Design review of a minibinder against a DUF493 family protein

The starting design was a helical minibinder of 86 residues, modelled against the strands, loops and first helix of its target, a DUF493 family protein from Bacteroidota. All structures and outcomes here were computed, with binding judged from predicted complexes rather than measured.

Target sequence: MKENTEEFYTRLKSELENTTEKWPAEYLYKFIVPADEAKIARIEKAFNNMGAVITKNKSKNGNYSSVSINVVMPNADAIIEKYKEVSTIEGIISL

Starting design: SKELEELRGRVYIEAELLAEDFAPLNKRAAEYFKMAMEVSKTASFEVLKEIDSLQFAVADDFIGGLPSKYFEKALDELAKLLKANQ

Structure prediction before any mutation:
Amino acid sequence: MKENTEEFYTRLKSELENTTEKWPAEYLYKFIVPADEAKIARIEKAFNNMGAVITKNKSKNGNYSSVSINVVMPNADAIIEKYKEVSTIEGIISL
Amino acid sequence: SKELEELRGRVYIEAELLAEDFAPLNKRAAEYFKMAMEVSKTASFEVLKEIDSLQFAVADDFIGGLPSKYFEKALDELAKLLKANQ
Repeated sequence: MKENTEEFYTRLKSELENTTEKWPAEYLYKFIVPADEAKIARIEKAFNNMGAVITKNKSKNGNYSSVSINVVMPNADAIIEKYKEVSTIEGIISL
Repeated sequence: SKELEELRGRVYIEAELLAEDFAPLNKRAAEYFKMAMEVSKTASFEVLKEIDSLQFAVADDFIGGLPSKYFEKALDELAKLLKANQ
């Protein structure tokens, strides 16, 4: 069973606001995505011009890549907006 | 068979990736992904398909460091499968 997406984002926003003392704040995104250059590029493009530090790790013999993005975000809504933006990438898992 | 060993290799590598990524996020999940690496070494084709499916179900119930309300049930199902096939 899977929680409704908007209900999940509402809970995530509340958790971010309850656990973040000050904004802007450093945030770590972790994505697992099929090892497809186009899909990885779409993730990177979503964080263009934000001063993001992006680390990619492609597993040996695996069909997936881990993409970690360290970036300063202005508020919880902005963090969630990025999750929504990349959620359209087929096969993406947003940790 | 060729199909079996290809699936075994893929499941092992995916489990390794998930274990590494979940280590700072959820210790229980990371430990079961490590167990999935070990079980995959000798698992049958059908068990490998089940591991593959349950691993993604667990990961998909976890977004932004926040587990869904179904995360623990999904992890329990993976754990049950792995324990039965140790």

Binder helix 1 ran from the target loop at Ser59 to Asn63 across the strand residues Tyr64, Ile32 and Lys30. Helix 3 rested on target Ile93, and the following loop met target Phe8 and the terminal Leu95. Helix 4 lay against the target's N-terminus. Each step made replacements in the incumbent, the best binder so far, and these were carried forward only if they improved on it.

Step 1, D60F, was predicted to bind more weakly. Asp60 in binder helix 3 had formed a salt bridge with target Lys2, which phenylalanine cannot make. The variant had no reliable pose, so the lost charge pair was only a plausible cause.

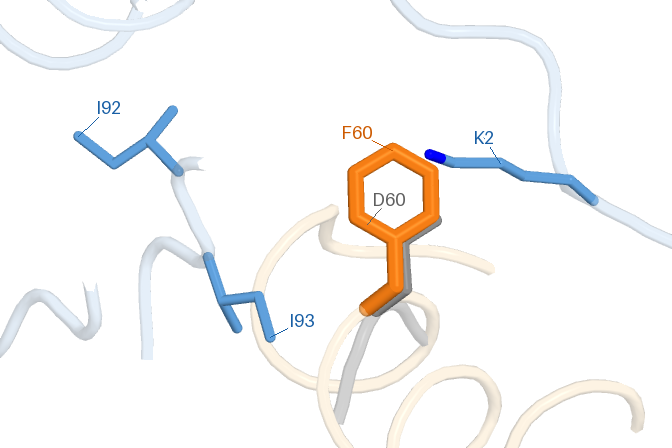
D60F overlaid on the incumbent's pose near target Lys2 and Ile93, with the old side chain gray, the new one orange and target residues blue. In every panel, a dashed line is a polar contact in that particular model; the text goes by what most predictions agree on, which may be fewer bonds.

Step 2, I13Y, was inferior by the score. Ile13 in binder helix 1 had rested against target Ser59 through Gly62. Tyrosine may have been too bulky for that turn, although its position could not be established.

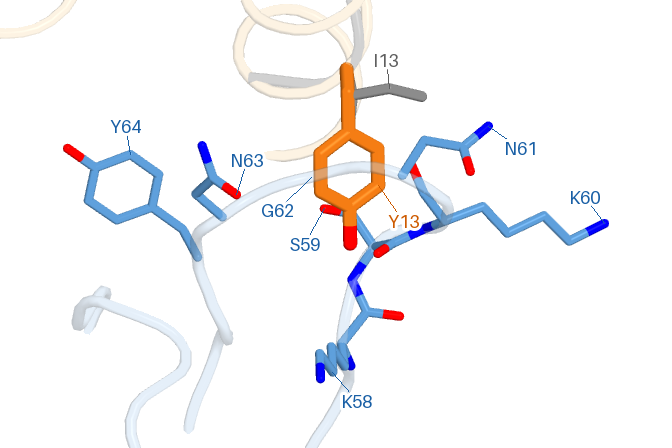
I13Y overlaid on the incumbent's pose beside target Lys58 through Tyr64.

With G64V in step 3, predicted affinity was far lower. The binder's loop residue Gly64 had shared a backbone hydrogen bond with target Leu95, and no dependable complex emerged with valine. Glycine may allow a backbone shape that a branched residue resists.

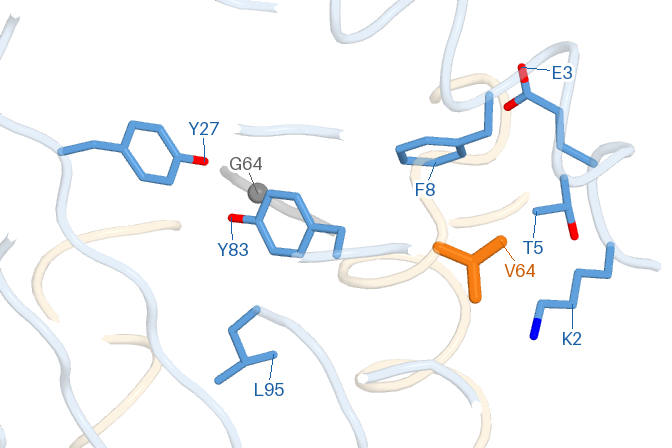
G64V overlaid on the incumbent's pose among target Phe8, Tyr27, Tyr83 and Leu95.

Step 4 combined I63Y and L66E and scored about level with the incumbent. In the binder loop, Ile63 had touched target Phe8, Tyr83 and Ser94, while Leu66 had covered target Phe8, Arg11, Leu12 and Glu15. The variant bound in a different pose where neither new residue kept a consistent contact, so the tie did not show that the original site tolerated them.

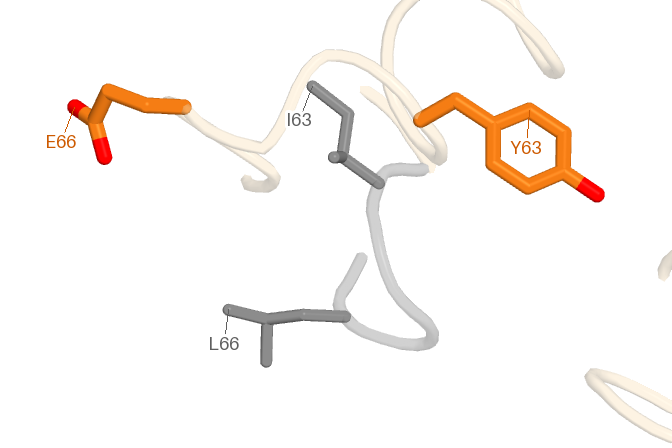
I63Y and L66E, with the earlier binder laid onto the variant's pose.

Step 5, E14R with L17Y, was expected to reduce affinity greatly. Both helix 1 positions had leaned on target Tyr64, and binder Leu17 also reached target Ser66. Without a trustworthy pose, the charge reversal and the added bulk remained equally possible causes.

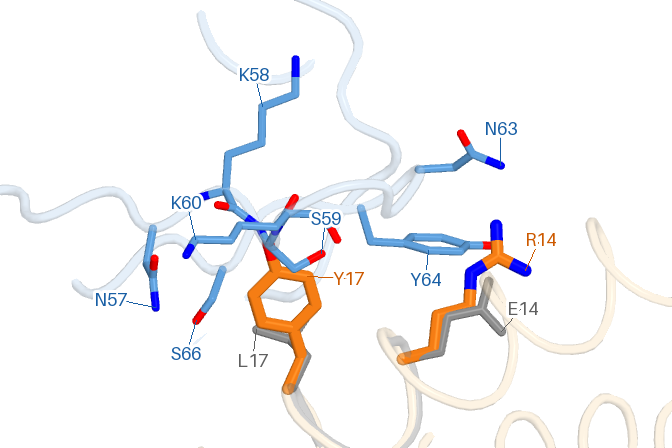
E14R and L17Y overlaid on the incumbent's pose near target Tyr64 and Ser66.

In step 6, A59F with I63Y was far inferior by the score. Ala59 in binder helix 3 had sat against target Ile93, and binder Ile63 against target Phe8 and Tyr83. Two aromatic rings may have overfilled this region, but the modelled placement was uncertain.

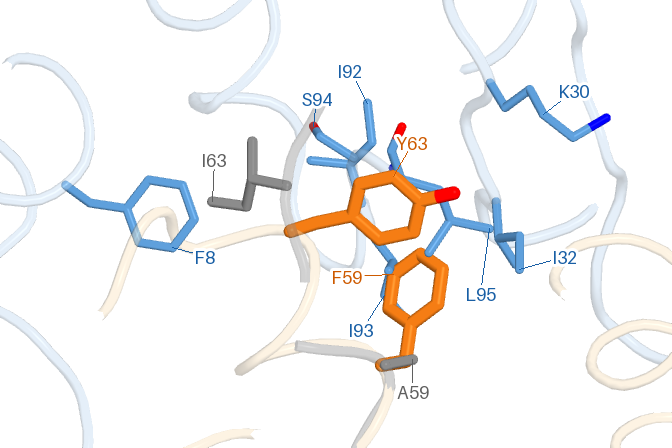
A59F and I63Y overlaid on the incumbent's pose near target Phe8 and Ile93.

Step 7 paired I63V with P67L and was predicted to bind much more weakly. It shortened the side chain facing target Phe8 and replaced a proline whose backbone had hydrogen bonded to target Arg11. Less packing or a looser binder loop could explain this, though no pose was firm enough to tell.

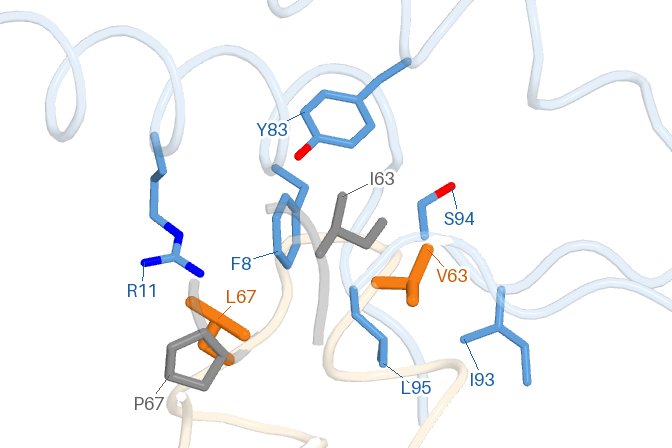
I63V and P67L overlaid on the incumbent's pose near target Phe8, Arg11 and Tyr83.

Step 8, F62I with K73Y, gave far lower predicted affinity. The binder's loop residue Phe62 had only grazed target Ser94 and Leu95, as had Lys73 of binder helix 4 with target Met1. Such faint contacts did not explain the drop, and the variant could not be placed reliably.

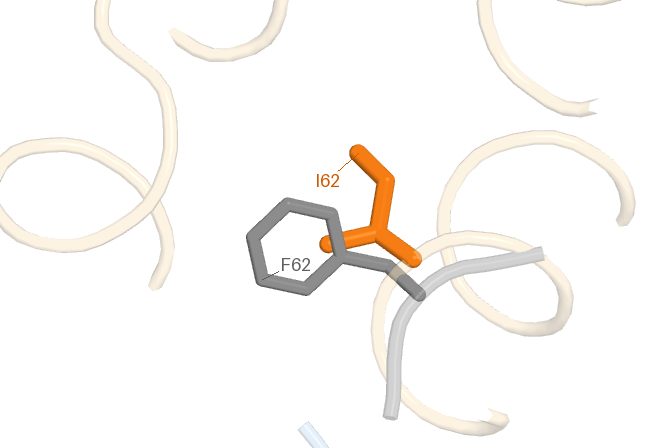
F62I overlaid on the incumbent's pose.

Step 9, E14L with D21A, was predicted to bind much more tightly, and both helix 1 replacements were carried forward. Binder Leu14 kept the contact with target Tyr64, offering its ring a nonpolar partner. Ala21 gave up a salt bridge to target Lys30 and a hydrogen bond to target Ser66, and merely brushed target Ile32 and Leu95.

Binder Arg10, Leu17 and Leu18 gained contacts with target Tyr64, Ile32 and Ile93 respectively, while some packing on target Ser66, Tyr64 and Leu95 disappeared. This largely hydrophobic face may have favored losing carboxylates, which are costly to take out of water, but neither replacement was tested alone.

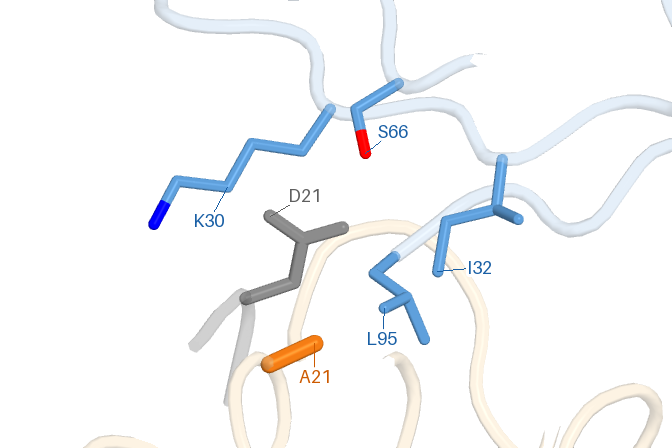
D21A with target Lys30, Ile32, Ser66 and Leu95.

Step 10, F62N, was far inferior to the new incumbent by the score. Either side chain only skimmed target Ser94 and Leu95. Elsewhere, binder Leu14 gained target Ile93, but binder Arg10, Phe22 and Lys69 lost contacts with target Tyr64, Leu95 and Glu7 respectively. Together with step 8, this suggested that Phe62 supported the binder's own structure.

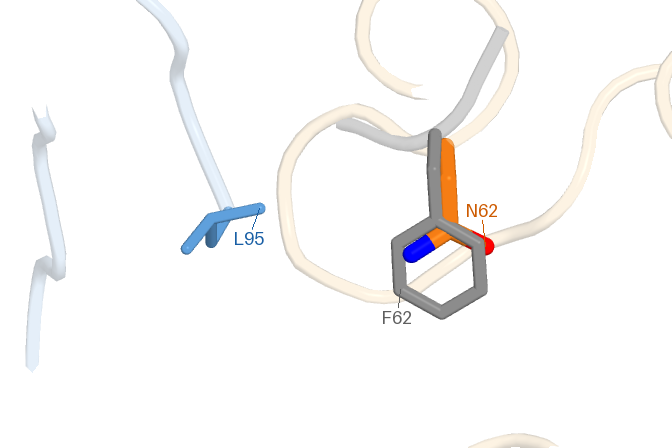
F62N beside target Leu95.

In step 11, G9Q with D61N was expected to enhance affinity, and the pair joined the incumbent. Gly9 in binder helix 1 had hardly reached target Asn63, whereas Gln9 lay against target Asn61 and hydrogen bonded to it. Position 61 in helix 3 stayed in marginal contact with target Met1 and Lys2, and binder Ala21 settled onto target Leu95. Gln9 offered the more visible explanation, but its share was not isolated.

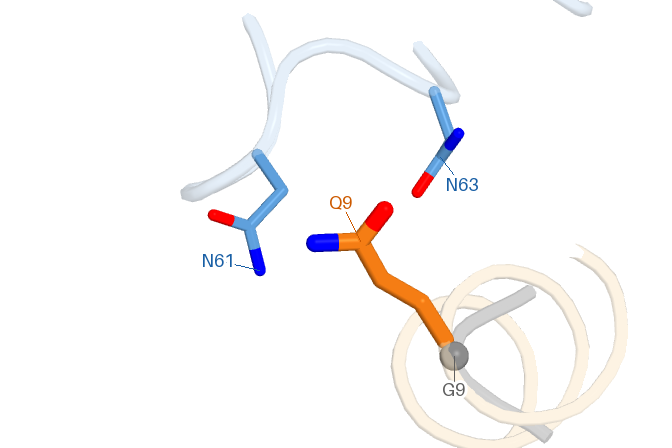
G9Q with target Asn61 and Asn63.

Step 12, E16D with F56L, lowered predicted affinity. Shortening binder Glu16 removed a faint contact with target Lys60. In binder helix 3, Phe56 had covered target Gly91 and Ile93, while leucine scarcely reached Ile93. That lost coverage may have outweighed a new contact between binder Ile13 and target Asn61.

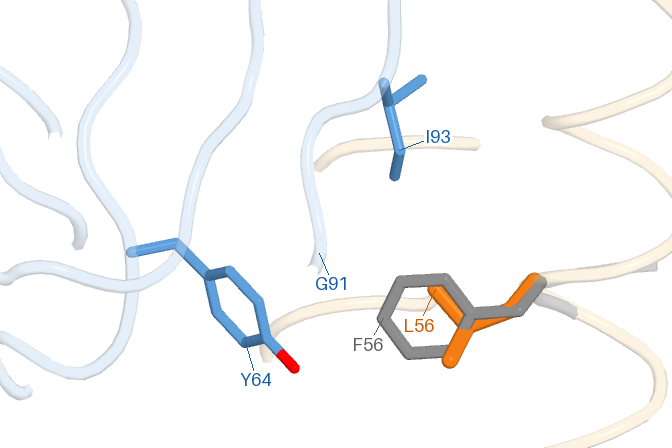
F56L with target Tyr64, Gly91 and Ile93.

Step 13 brought L14W and Y70M, and the variant was predicted to bind much more weakly. Binder Trp14 extended beyond target Tyr64 to Ile32 and Ile93, but binder Gln9, Arg10 and Leu18 each lost packing. In helix 4, Met70 kept target Met1 and Lys2 but lost Glu3, and binder Lys69 approached the like-charged target Arg11. The indole may have displaced its neighbours, though either replacement could have been responsible.

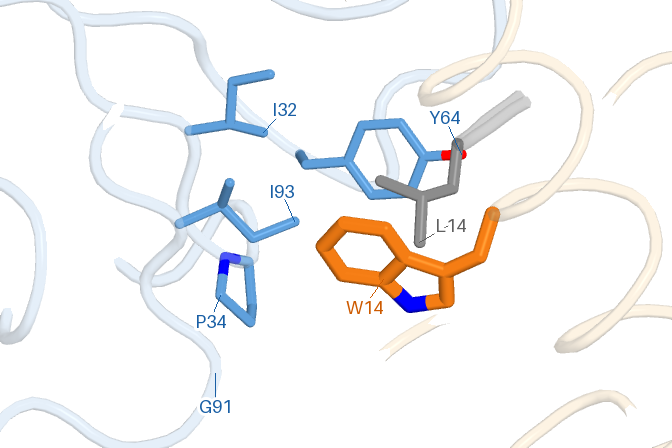
L14W with target Ile32, Tyr64 and Ile93.

G64F, in step 14, was far inferior by the score. The new ring reached target Phe8, Tyr9, Leu12, Tyr83 and Ser94, and its backbone stayed bonded to target Ser94 but not Leu95. Binder Leu18, Ala21 and Phe56 lost contacts as others formed. With the valine result, this suggested that the loop needed glycine's small size or flexibility more than extra packing.

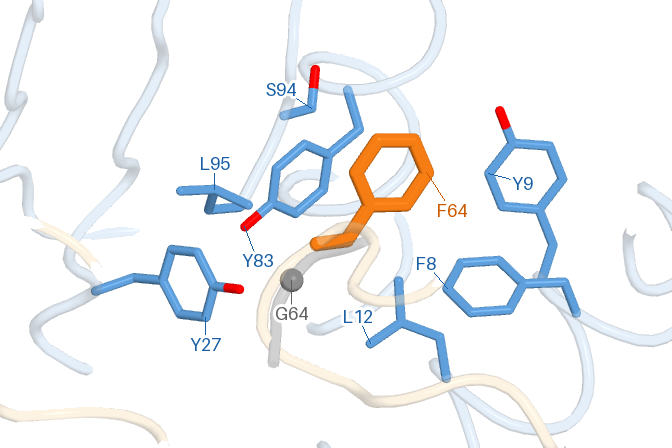
G64F among target Phe8, Tyr9, Leu12, Tyr83 and Ser94.

Step 15, F56L with L66Y, was expected to reduce affinity sharply. Binder Leu56 again fell almost out of reach of target Ile93. Binder Leu66 had contacted target Phe8, Arg11 and Leu12, whereas tyrosine lay further along that helix on Leu12 and Glu15. The drop exceeded that of step 12, hinting that leaving target Phe8 carried its own cost.

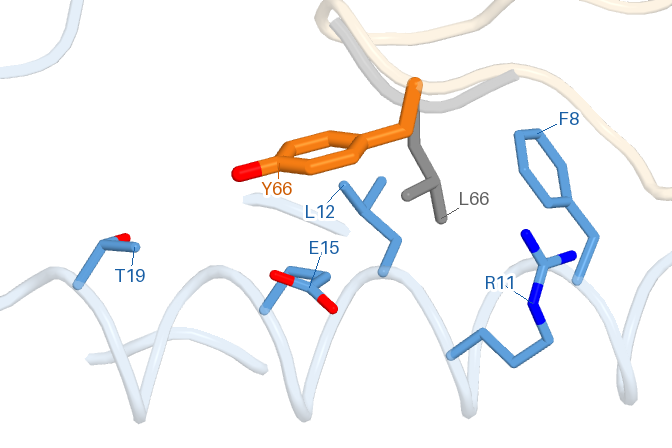
L66Y with target Phe8, Arg11, Leu12 and Glu15.

For L18W in step 16, predicted affinity was far lower. Tryptophan in helix 1 kept leucine's contact with target Ile93 and added target Leu95, which binder Ile63 also gained. However, binder Ala21 and Phe22 came off that leucine, and Gln9 lost its packing on target Asn61. The large ring appeared to compete with its neighbours for the same surface.

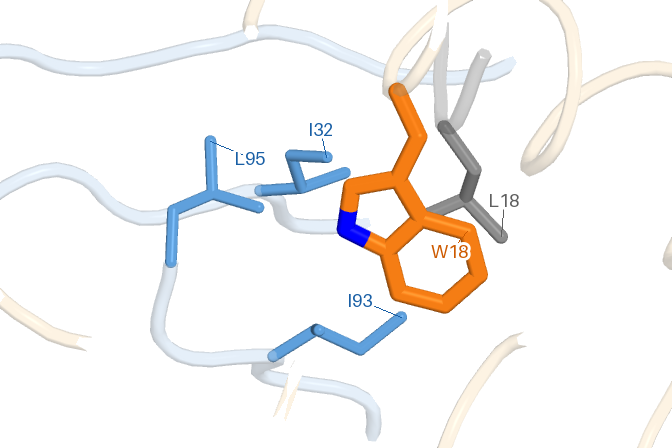
L18W with target Ile32, Ile93 and Leu95.

Step 17, I13D, was predicted to bind more tightly and was retained. By then binder Ile13 made only glancing contact with the target loop. Aspartate hydrogen bonded to target Ser59, Asn61 and Asn63, and to the backbone from Asn61 through Asn63. Binder Tyr12 and Glu16 also engaged target Lys60, although binder Arg10, Ala21 and Phe56 each shed a contact. A short carboxylate probably suited this cluster of hydrogen bond donors better than nonpolar isoleucine or bulky tyrosine.

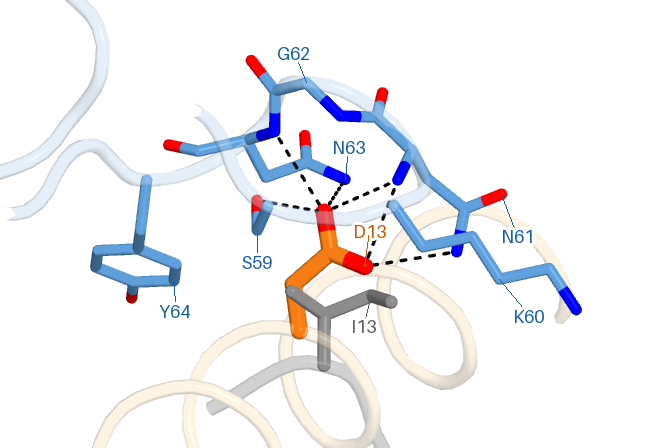
I13D with target Ser59 through Tyr64.

Step 18, A59G with I63T, left predicted affinity essentially unchanged and was not kept. Binder Gly59 retained little contact with target Ile93, and Thr63 held target Phe8 but not Tyr83. Binder Gly64 and Gly65 lost their backbone bonds to target Leu95, while Leu17 gained target Ser66. The contacts did not explain why these losses cost so little.

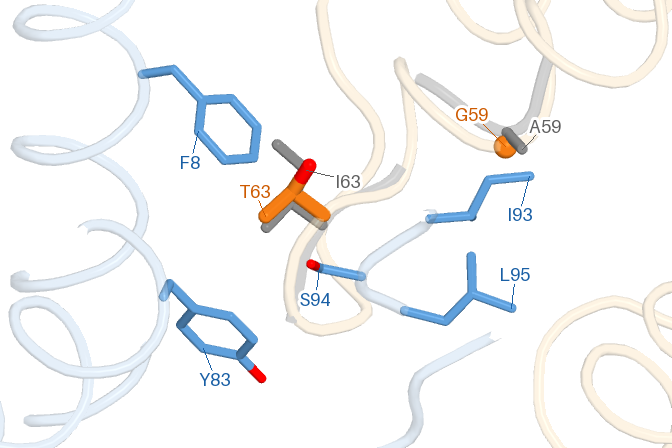
A59G and I63T with target Phe8, Tyr83 and Ile93.

Step 19, L14M with K69N, was comparable by the score, and the incumbent stayed. Binder Met14 added target Ile32 and Ile93 to the Tyr64 contact, as tryptophan had, perhaps fitting more easily through its flexibility. Losses at binder Glu16, Leu18 and Gly64 may have offset the gains. The loop's Asn69 preserved the hydrogen bond to target Glu3, which came from the binder backbone.

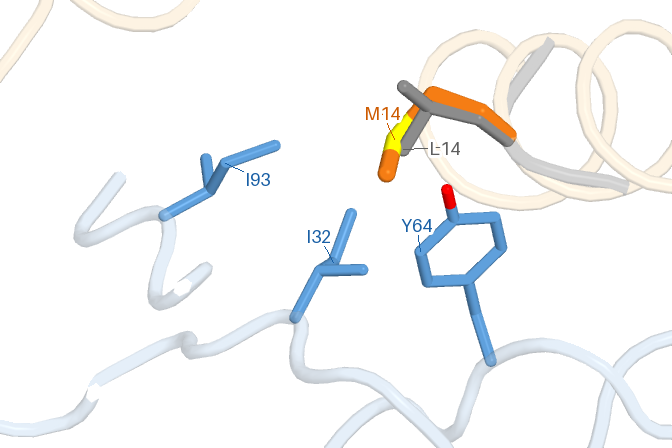
L14M with target Ile32, Tyr64 and Ile93.

The best design overall came from step 17 and carried G9Q, I13D, E14L, D21A and D61N. It was far superior to the start by the score, and its interface was predicted with confidence.

Final design: SKELEELRQRVYDLAELLAEAFAPLNKRAAEYFKMAMEVSKTASFEVLKEIDSLQFAVADNFIGGLPSKYFEKALDELAKLLKANQ

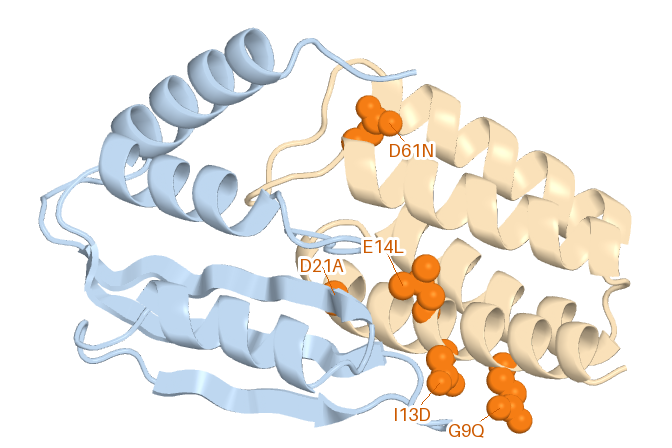
The whole final complex, with the target pale blue, the binder pale orange and side chains that differ from the start as orange spheres.

The predictions favored a helix 1 that was polar opposite the target's Ser59 to Asn63 loop and nonpolar across its strands. Binder Asp13 had the clearest support, as the only improvement isolated by a single replacement, with Gln9 beside it on target Asn61. Binder Leu14, Leu17, Leu18 and Phe22 covered target Tyr64, Ile32, Ile93 and Leu95. Leucine at 14 and alanine at 21 were jointly preferred to acids, while variants with tryptophan at 14 or 18, or tyrosine at 13 or 17, fared worse.

Elsewhere in the binder, the predictions favored keeping Phe56 over target Ile93, Leu66 on target Phe8, and Asp60 and Tyr70 near the target's N-terminus, although only Asp60 among these was tested alone. Binder Ile63 also met target Phe8, with threonine tolerated in one pairing. The firmest preferences in the binder loop were for Phe62, despite its slight contact, and for Gly64, whose backbone paired with the target's last two residues. Added aromatic bulk was best avoided, since it never raised predicted affinity even where it touched more of the target.